# Talking to a greasy groove with charged edges: a binder for a DUF1476 domain protein

The target was a DUF1476 domain-containing protein from *Mesorhizobium soli*, and its site posed a mixed chemical problem. Helices offered oily side chains that wanted to be covered, while acids, bases and exposed backbone groups sat among them and wanted polar partners. A binder had to satisfy both without burying a charge unpaired. Structures and outcomes alike were computed, not measured: each candidate was judged from a predicted model of the complex and how convincing its interface looked.

The target sequence: MPNLDENTLRIVRRNILLGMWAAEKLGLVGESADAYSTDLGMRAFDYCDVASKIREDFNAAGVVESDEEIRRIMNESWLQASSGKRTGDARDGAMVQIVRNLVLK

The starting binder, a 94-residue helical miniprotein: SESKEDKIIAAISGGSKYKKNKDLKEVMKFLFKAIRDDEDISDKEVEKYIKILIDIAKNSKDEDEKRFAAILIMLFLLMHKNAEDILLKLLEKQ

A model of the two together, with the target as the first chain:
């Protein structure tokens, strides 16, 4: 189970925004582009280096982008992902434990 | 060299663990669109989807589906001020 922290939503949103850019470079449209971005967002909960994931995808598709450009977009996506008005309570662990108990059953 | 579409499809296939479950796919699509577009979510929507996620988390035979359902519940808890109360009320009925 992943730990929730104050940056979790921002990381998910950053990965979605970065994934939108990468999907465009891959030539994906419509539902395929949405699926790519969503998958990248979910990787916030895995130990995943999303820049490396994008590098692999670009290499497989013959997309020519430098690692520096991927990192630049990642940094821009982080800035765009600020979580201004969306707040739930910071979780100290009690609700996380309740959710974990659902899976264990 | 092979089709670019074929290579792209192969590259994204690892994200398909939840695609077999239509309910999980629906919740994923809704929630990530809301995160992407910075949209507010209503209490009704939270209740609808958390109810689905609880069922998957408790009853699915696929451990990846249970893990994803739990992650999505935690995302609702981070995003929505009433999600905790909604979750607790739904669990009382279980």
């Amino acid at each position: 189970m992943p730990n929730l922290d104050e940056n979790t939503l921002r990381i998910v949103r950053r990965n979605i925004l970065l994934g939108m850019w990468a999907a465009e470079k891959l030539g994906l449209v419509g539902e395929s582009a949405d699926a790519y971005s969503t998958d990248l967002g979910m990787r916030a909960f895995d130990y995943c280096d999303v820049a490396s994931k994008i590098r692999e995808d670009f290499n497989a598709a013959g997309v020519v982008e430098s690692d520096e450009e991927i990192r630049r977009i990642m940094n821009e996506s982080w800035l765009q992902a600020s979580s201004g008005k969306r707040t739930g309570d910071a979780r100290d662990g009690a609700m996380v434990q309740i959710v974990r108990n659902l899976v264990l059953k | 060299s092979e089709s670019k579409e074929d290579k792209i499809i192969a590259a994204i296939s690892g994200g398909s663990k939840y695609k077999k479950n239509k309910d999980l796919k629906e919740v994923m699509k809704f929630l990530f669109k809301a995160i992407r577009d910075d949209e507010d979510i209503s209490d009704k929507e939270v209740e609808k989807y958390i109810k689905i996620l609880i069922d998957i988390a408790k009853n699915s035979k696929d451990e990846d589906e249970k893990r994803f359902a739990a992650i999505l519940i935690m995302l609702f808890l981070l995003m929505h001020k009433n999600a905790e109360d909604i979750l607790l009320k739904l669990l009382e009925k279980q």

In the starting model, the binder's helix 2 lay over target Leu9, Val12, Ile16 and Met42. Its helix 4 ran past target Phe45, Val99 and Val103, and helix 5 leaned on target Met95. This design was the first incumbent. Each candidate was built on the incumbent of the moment.

1. The first candidate carried two changes: tryptophan in place of Leu78 and tyrosine in place of Leu87. Leu78, on helix 4, had packed against target Leu4 and Thr8 and shared a backbone hydrogen bond with target Gly88. Leu87, on helix 5, had covered target Met95. Mutant: Trp78 with Tyr87; predicted classification: strongly affinity-reducing. The incumbent stayed. Neither new side chain could be placed with confidence, so there were no contacts to interpret; the larger rings may simply have fitted poorly.

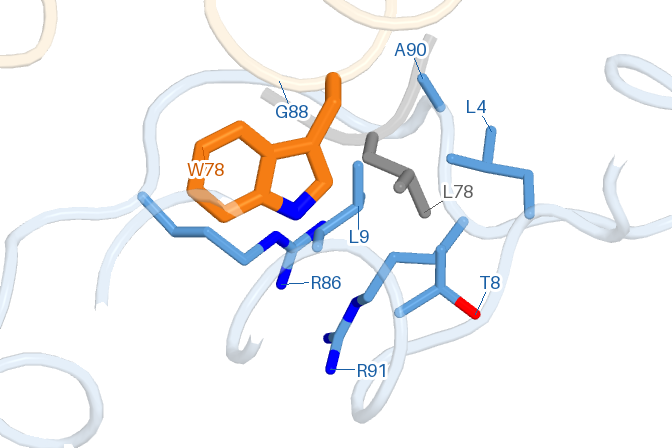
Tryptophan in place of Leu78, with the old side chain gray, the new one orange and target residues, including Leu4, Thr8 and Gly88, blue. Throughout, dashed lines are the polar contacts of just the one model drawn; the text goes by what most predictions agree on, which may be fewer bonds.

2. The next candidate had glutamate in place of Asp38, a loop residue that had only grazed target Arg13 and Lys85. On this prediction, the change would make binding no different, and the incumbent stayed. Glu38 did pair with target Arg13 and hydrogen-bonded to the backbone of target Gly84. Elsewhere, though, the binder's Ile12 and Leu91 lost their packing on target Tyr36 and Leu102, which may have offset the gain.

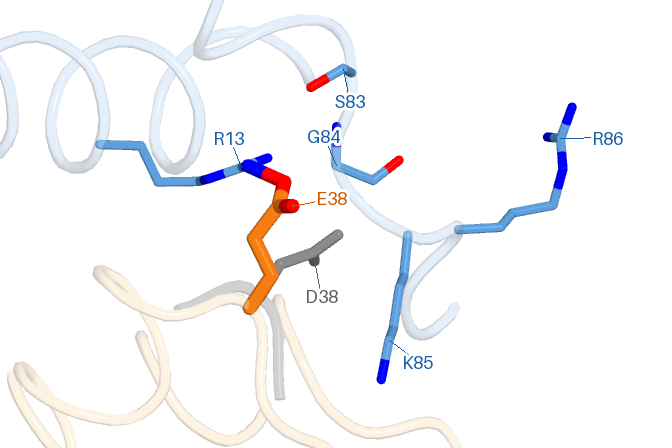
Glutamate in place of Asp38, near target Arg13, Gly84 and Lys85.

3. Here methionine went in place of Phe32 and lysine in place of Leu78. Phe32, on helix 2, had filled a pocket formed by target Val12, Ile16, Thr38, Gly41 and Met42; Leu78 had the contacts described earlier. The likely effect of the pair was that binding got stronger, by the model's estimate, and both changes were carried forward. Met32 kept every one of the old contacts. Lys78 still packed on target Leu4 and kept the backbone bond to Gly88, while exchanging Thr8 for Thr87. A charged side chain may have suited this mixed edge, but the two effects could not be separated.

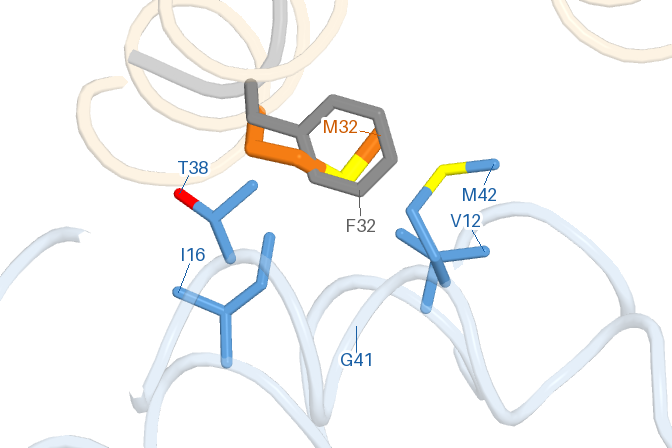
Methionine in place of Phe32, among target Val12, Ile16, Thr38, Gly41 and Met42.

4. Phenylalanine then took the place of Leu72, a helix 4 residue that had packed on target Met42. Mutant: Phe72; predicted classification: affinity-enhancing. The change was kept. Phe72 covered the same methionine, and the binder's Tyr18 now joined it there. A larger oily surface against Met42 was the probable benefit, and since this was a lone change, the credit was its own.

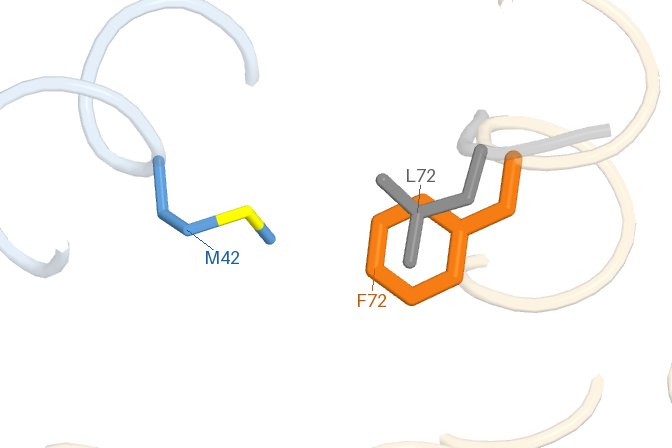
Phenylalanine in place of Leu72, beside target Met42.

5. This candidate had leucine in place of Ile8 and valine in place of Phe68. Ile8, on helix 1, had packed on target Leu26 and Tyr36; Phe68, on helix 4, had packed on target Met42. On this prediction, the pair would make binding weaker, so the incumbent stayed. Leu8 merely brushed target Ala61, and Val68 held no lasting contact with the target. Lost oily coverage was the likely reason, with the blame shared between two positions.

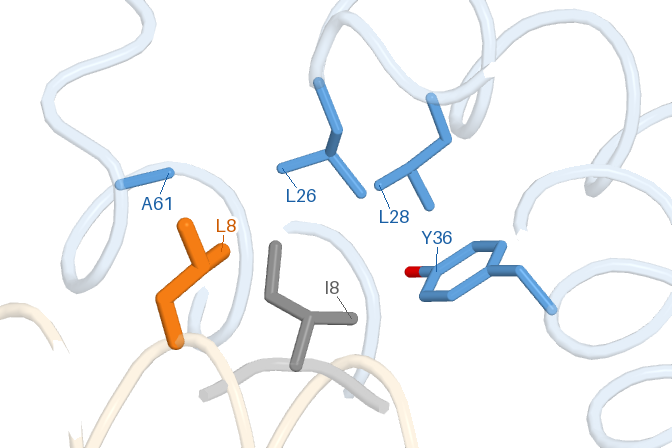
Leucine in place of Ile8, near target Leu26, Leu28, Tyr36 and Ala61.

6. Next came leucine in place of Arg36 and glutamine in place of Glu39. Arg36, on helix 2, had packed on target Ile16 and Met20, formed a salt bridge with target Asp34, and hydrogen-bonded through its own backbone to target Arg13. Glu39, in the following loop, had lain close to target Arg86 without a firm contact. The likely effect of the two changes was that binding got weaker, according to the model, and neither was kept. Leu36 retained the backbone bond and the packing, adding target Leu17, but could not pair with Asp34. That lost charge pairing was a plausible cost.

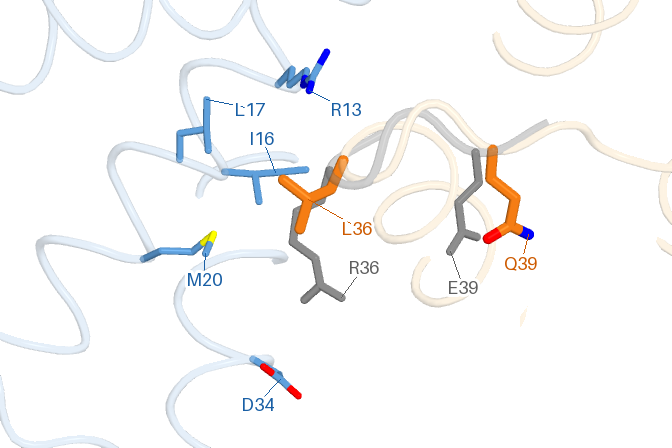
Leucine in place of Arg36 and glutamine in place of Glu39, with target Arg13, Ile16, Met20 and Asp34 drawn.

7. Proline in place of Lys4 was combined with glycine in place of Ala70. Lys4, on helix 1, had packed on target Ala61, and Ala70, on helix 4, on target Met1. Mutant: Pro4 with Gly70; predicted classification: affinity-enhancing. Both changes went into the incumbent. Pro4 kept Ala61, while Gly70 sat lightly against target Met1, Val99 and Val103. Nearby, the binder's Ile54 gained target Leu102 and Phe68 gained target Phe45. The contacts did not show which change mattered.

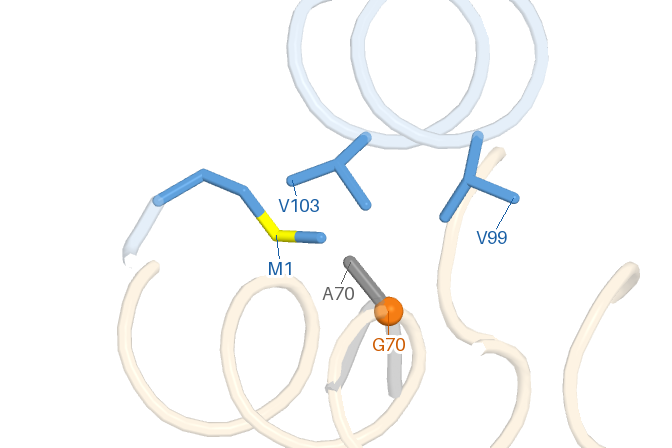
Glycine in place of Ala70, beside target Met1, Val99 and Val103.

8. Methionine was put in place of Ile12 and glutamate in place of Ile35. Ile12, on helix 1, had packed on target Tyr36 and Asp39. Ile35, on helix 2, had nestled among target Leu9, Val12, Arg13 and Ile16, with a backbone hydrogen bond to Arg13. On this prediction, the pair would make binding much weaker; the incumbent stayed. Glu35 gained a salt bridge with Arg13 but gave up the three oily neighbors, and Met12 only skimmed Asp39. One ion pair probably did not repay putting a charge in a greasy patch.

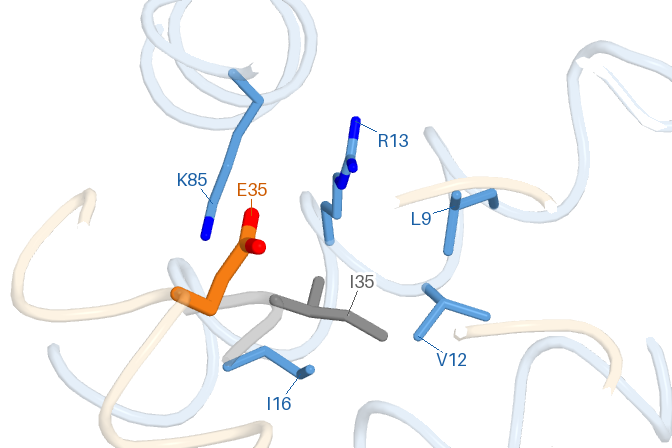
Glutamate in place of Ile35, with target Leu9, Val12, Arg13 and Ile16 drawn.

9. This candidate had arginine in place of Ala57 and alanine in place of Lys66. Ala57, on helix 3, had packed on target Leu102. Lys66, on helix 4, had packed on target Val103 and used its side chain to hydrogen-bond to that residue's backbone. The likely effect of the two changes was that binding got much weaker, in the model's view, and they were dropped. Arg57 moved to Val103, Ala66 reached nothing, and the binder's Ile54 and Lys58 also came off Leu102. Alanine could not replace lysine's hydrogen bond, though Arg57 may have done harm too.

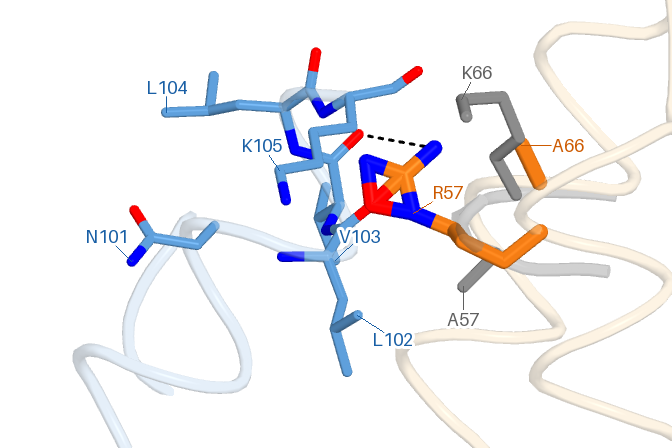
Arginine in place of Ala57 and alanine in place of Lys66, near target Leu102 and Val103.

10. Glutamate in place of Asp38 came up again, now on the improved background, where Asp38 still only grazed target Arg13, Ser83 and Lys85. Mutant: Glu38; predicted classification: affinity-neutral. The incumbent stayed. Glu38 again formed a salt bridge with Arg13. Its extra reach found a partner of opposite charge, but the contacts did not explain why this brought no net gain.

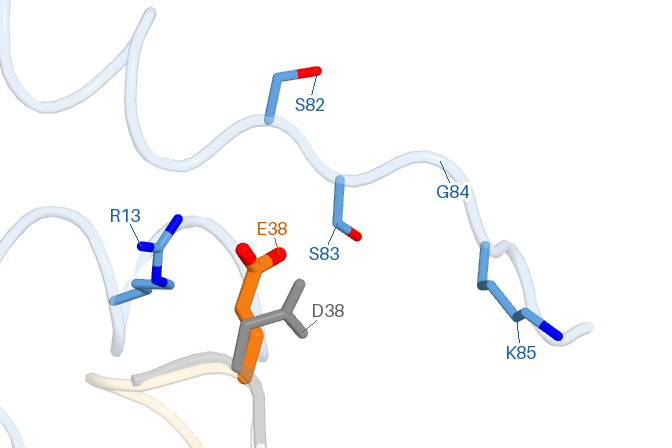
Glutamate in place of Asp38 on the later background, near target Arg13, Ser83 and Lys85.

11. Tyrosine in place of Phe68 was paired with arginine in place of Leu75, both on helix 4. Phe68 had packed on target Met42 and Phe45, Leu75 on target Leu4 and Phe45. On this prediction, the pair would make binding much weaker, and the incumbent stayed. The model gave no trustworthy position for either new side chain. Adding polarity, and a full charge at 75, to an oily contact was the likely trouble.

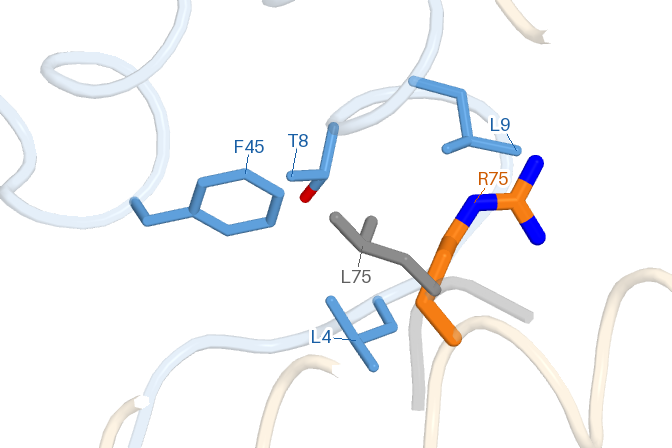
Arginine in place of Leu75, with target Leu4, Thr8, Leu9 and Phe45 drawn.

12. A single change followed: tyrosine in place of Phe72, which had packed on target Met42. The likely effect was that binding got much weaker, the model suggested, so phenylalanine remained. Tyr72 still packed on Met42, but the binder's Lys19 lost its salt bridge with target Asp39, and Phe68 lost target Phe45. Tyrosine is phenylalanine plus a hydroxyl, so that added polar group was the natural suspect.

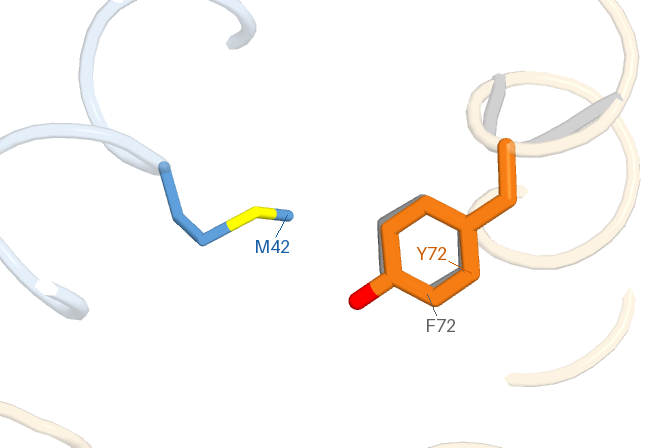
Tyrosine in place of Phe72, beside target Met42.

13. Isoleucine was tried in place of Gly70, which had rested lightly against target Met1, Val99 and Val103. Mutant: Ile70; predicted classification: affinity-reducing. Glycine stayed. Ile70 packed on all three residues, yet the binder's Ile54 and Ala57 came away from target Leu102, and Lys66 lost its hydrogen bond to the backbone of Val103. The bulkier side chain probably gained its own contacts at its neighbors' expense.

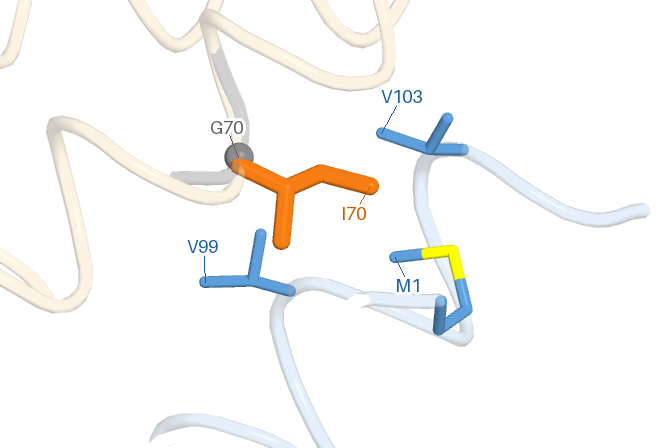
Isoleucine in place of Gly70, against target Met1, Val99 and Val103.

14. Histidine in place of Phe68 joined arginine in place of Lys78. Phe68 had covered target Met42 and Phe45. Lys78 had by now packed on target Leu4, Asp5, Leu9 and Arg91, with a side-chain hydrogen bond to the backbone of Asp5 and a backbone one to Thr87. On this prediction, the pair would make binding weaker, and the incumbent stayed. His68 scarcely met Met42; Arg78 kept only Leu9 and sat near target Arg86, a like charge. Both losses could have contributed.

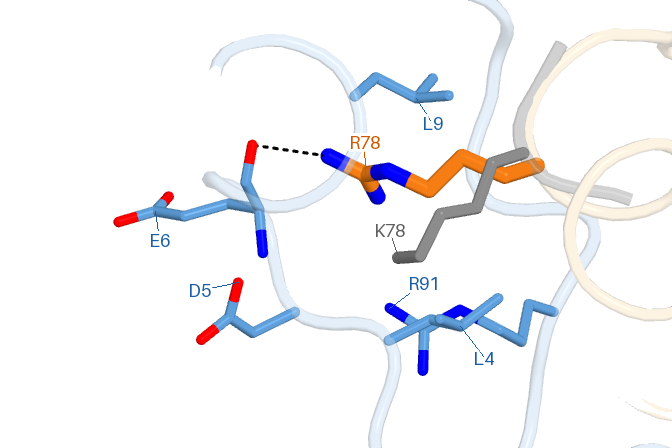
Arginine in place of Lys78, near target Leu4, Asp5, Leu9 and Arg91.

15. Tyrosine in place of Ile71 came with valine in place of Lys78. Ile71, on helix 4, had packed on target Pro2 and Phe45; Lys78 had the contacts just described. The likely effect of the two changes was that binding got much weaker, as modelled, and neither was kept. Tyr71 packed on target Met42, Phe45 and Asp46 and hydrogen-bonded to Asp46. Val78 held target Leu4, Thr8 and Leu9 but lost the link to Asp5. The whole binder also shifted on the target, so no single contact could be blamed.

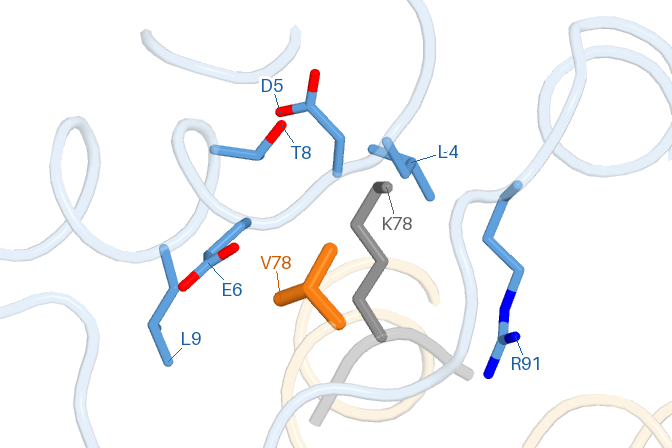
Valine in place of Lys78, near target Leu4, Asp5, Thr8, Leu9 and Arg91.

16. The last candidate had tyrosine in place of Ile12 and tryptophan in place of Ile54. Ile12 had packed on target Tyr36 and Asp39, and Ile54, on helix 3, on target Leu102. Mutant: Tyr12 with Trp54; predicted classification: strongly affinity-reducing. The incumbent stayed. Tyr12 found no stable partner on the target. Trp54 kept Leu102, but Ala57 lost it, and Lys66 again lost its bond to Val103. Excess bulk was a reasonable guess at the cause.

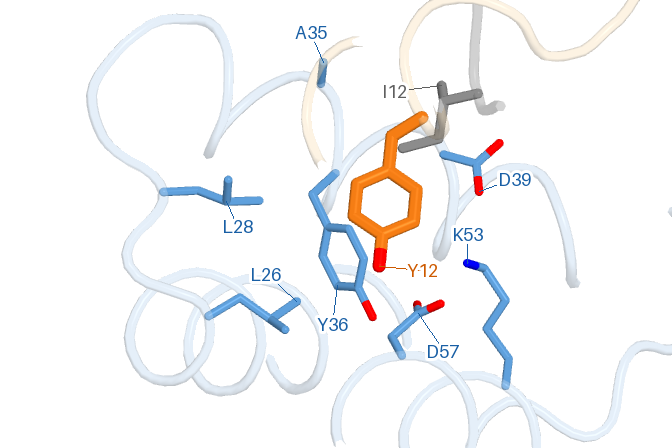
Tyrosine in place of Ile12, with target Tyr36, Asp39 and Asp57 among the residues drawn.

The best design overall was therefore the incumbent from the seventh candidate, carrying Pro4, Met32, Gly70, Phe72 and Lys78. It was predicted to be far better than the start.

The final binder: SESPEDKIIAAISGGSKYKKNKDLKEVMKFLMKAIRDDEDISDKEVEKYIKILIDIAKNSKDEDEKRFAGIFIMLFLKMHKNAEDILLKLLEKQ

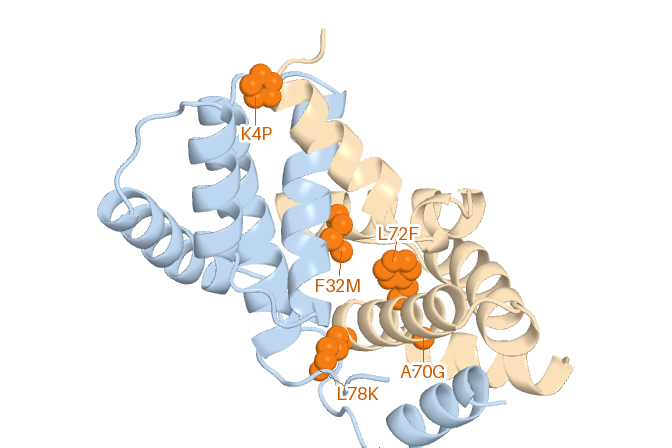
The whole final complex, with the target pale blue, the binder pale orange and the side chains that differ from the start shown as orange spheres.

What, then, did this target want from a binder? The predictions favored an oily core on helices 2 and 4. Position 72 gave the clearest lesson: against target Met42, phenylalanine beat both leucine and tyrosine. Phe68 belonged to the same surface, and valine, tyrosine and histidine there all appeared in weaker candidates, though always beside another change. Met32 and Ile35 covered the patch around target Val12 and Ile16, where an oily side chain looked safer than a charge.

Around that core, the predictions favored long, basic side chains with a definite partner: Arg36 for target Asp34, Lys66 for the backbone of Val103, and Lys78 for the backbone of Asp5. The evidence at these positions came from paired changes, so it was suggestive only. Position 70 wanted to stay small, since isoleucine alone did worse than glycine. Position 38 tolerated either acid.

The things to avoid were polar groups facing Met42, bulk where helix 4 passes close to the target, and new contacts bought by disturbing Leu102 or Val103. A added contact, these models suggested, was worth having only if its neighbors kept theirs.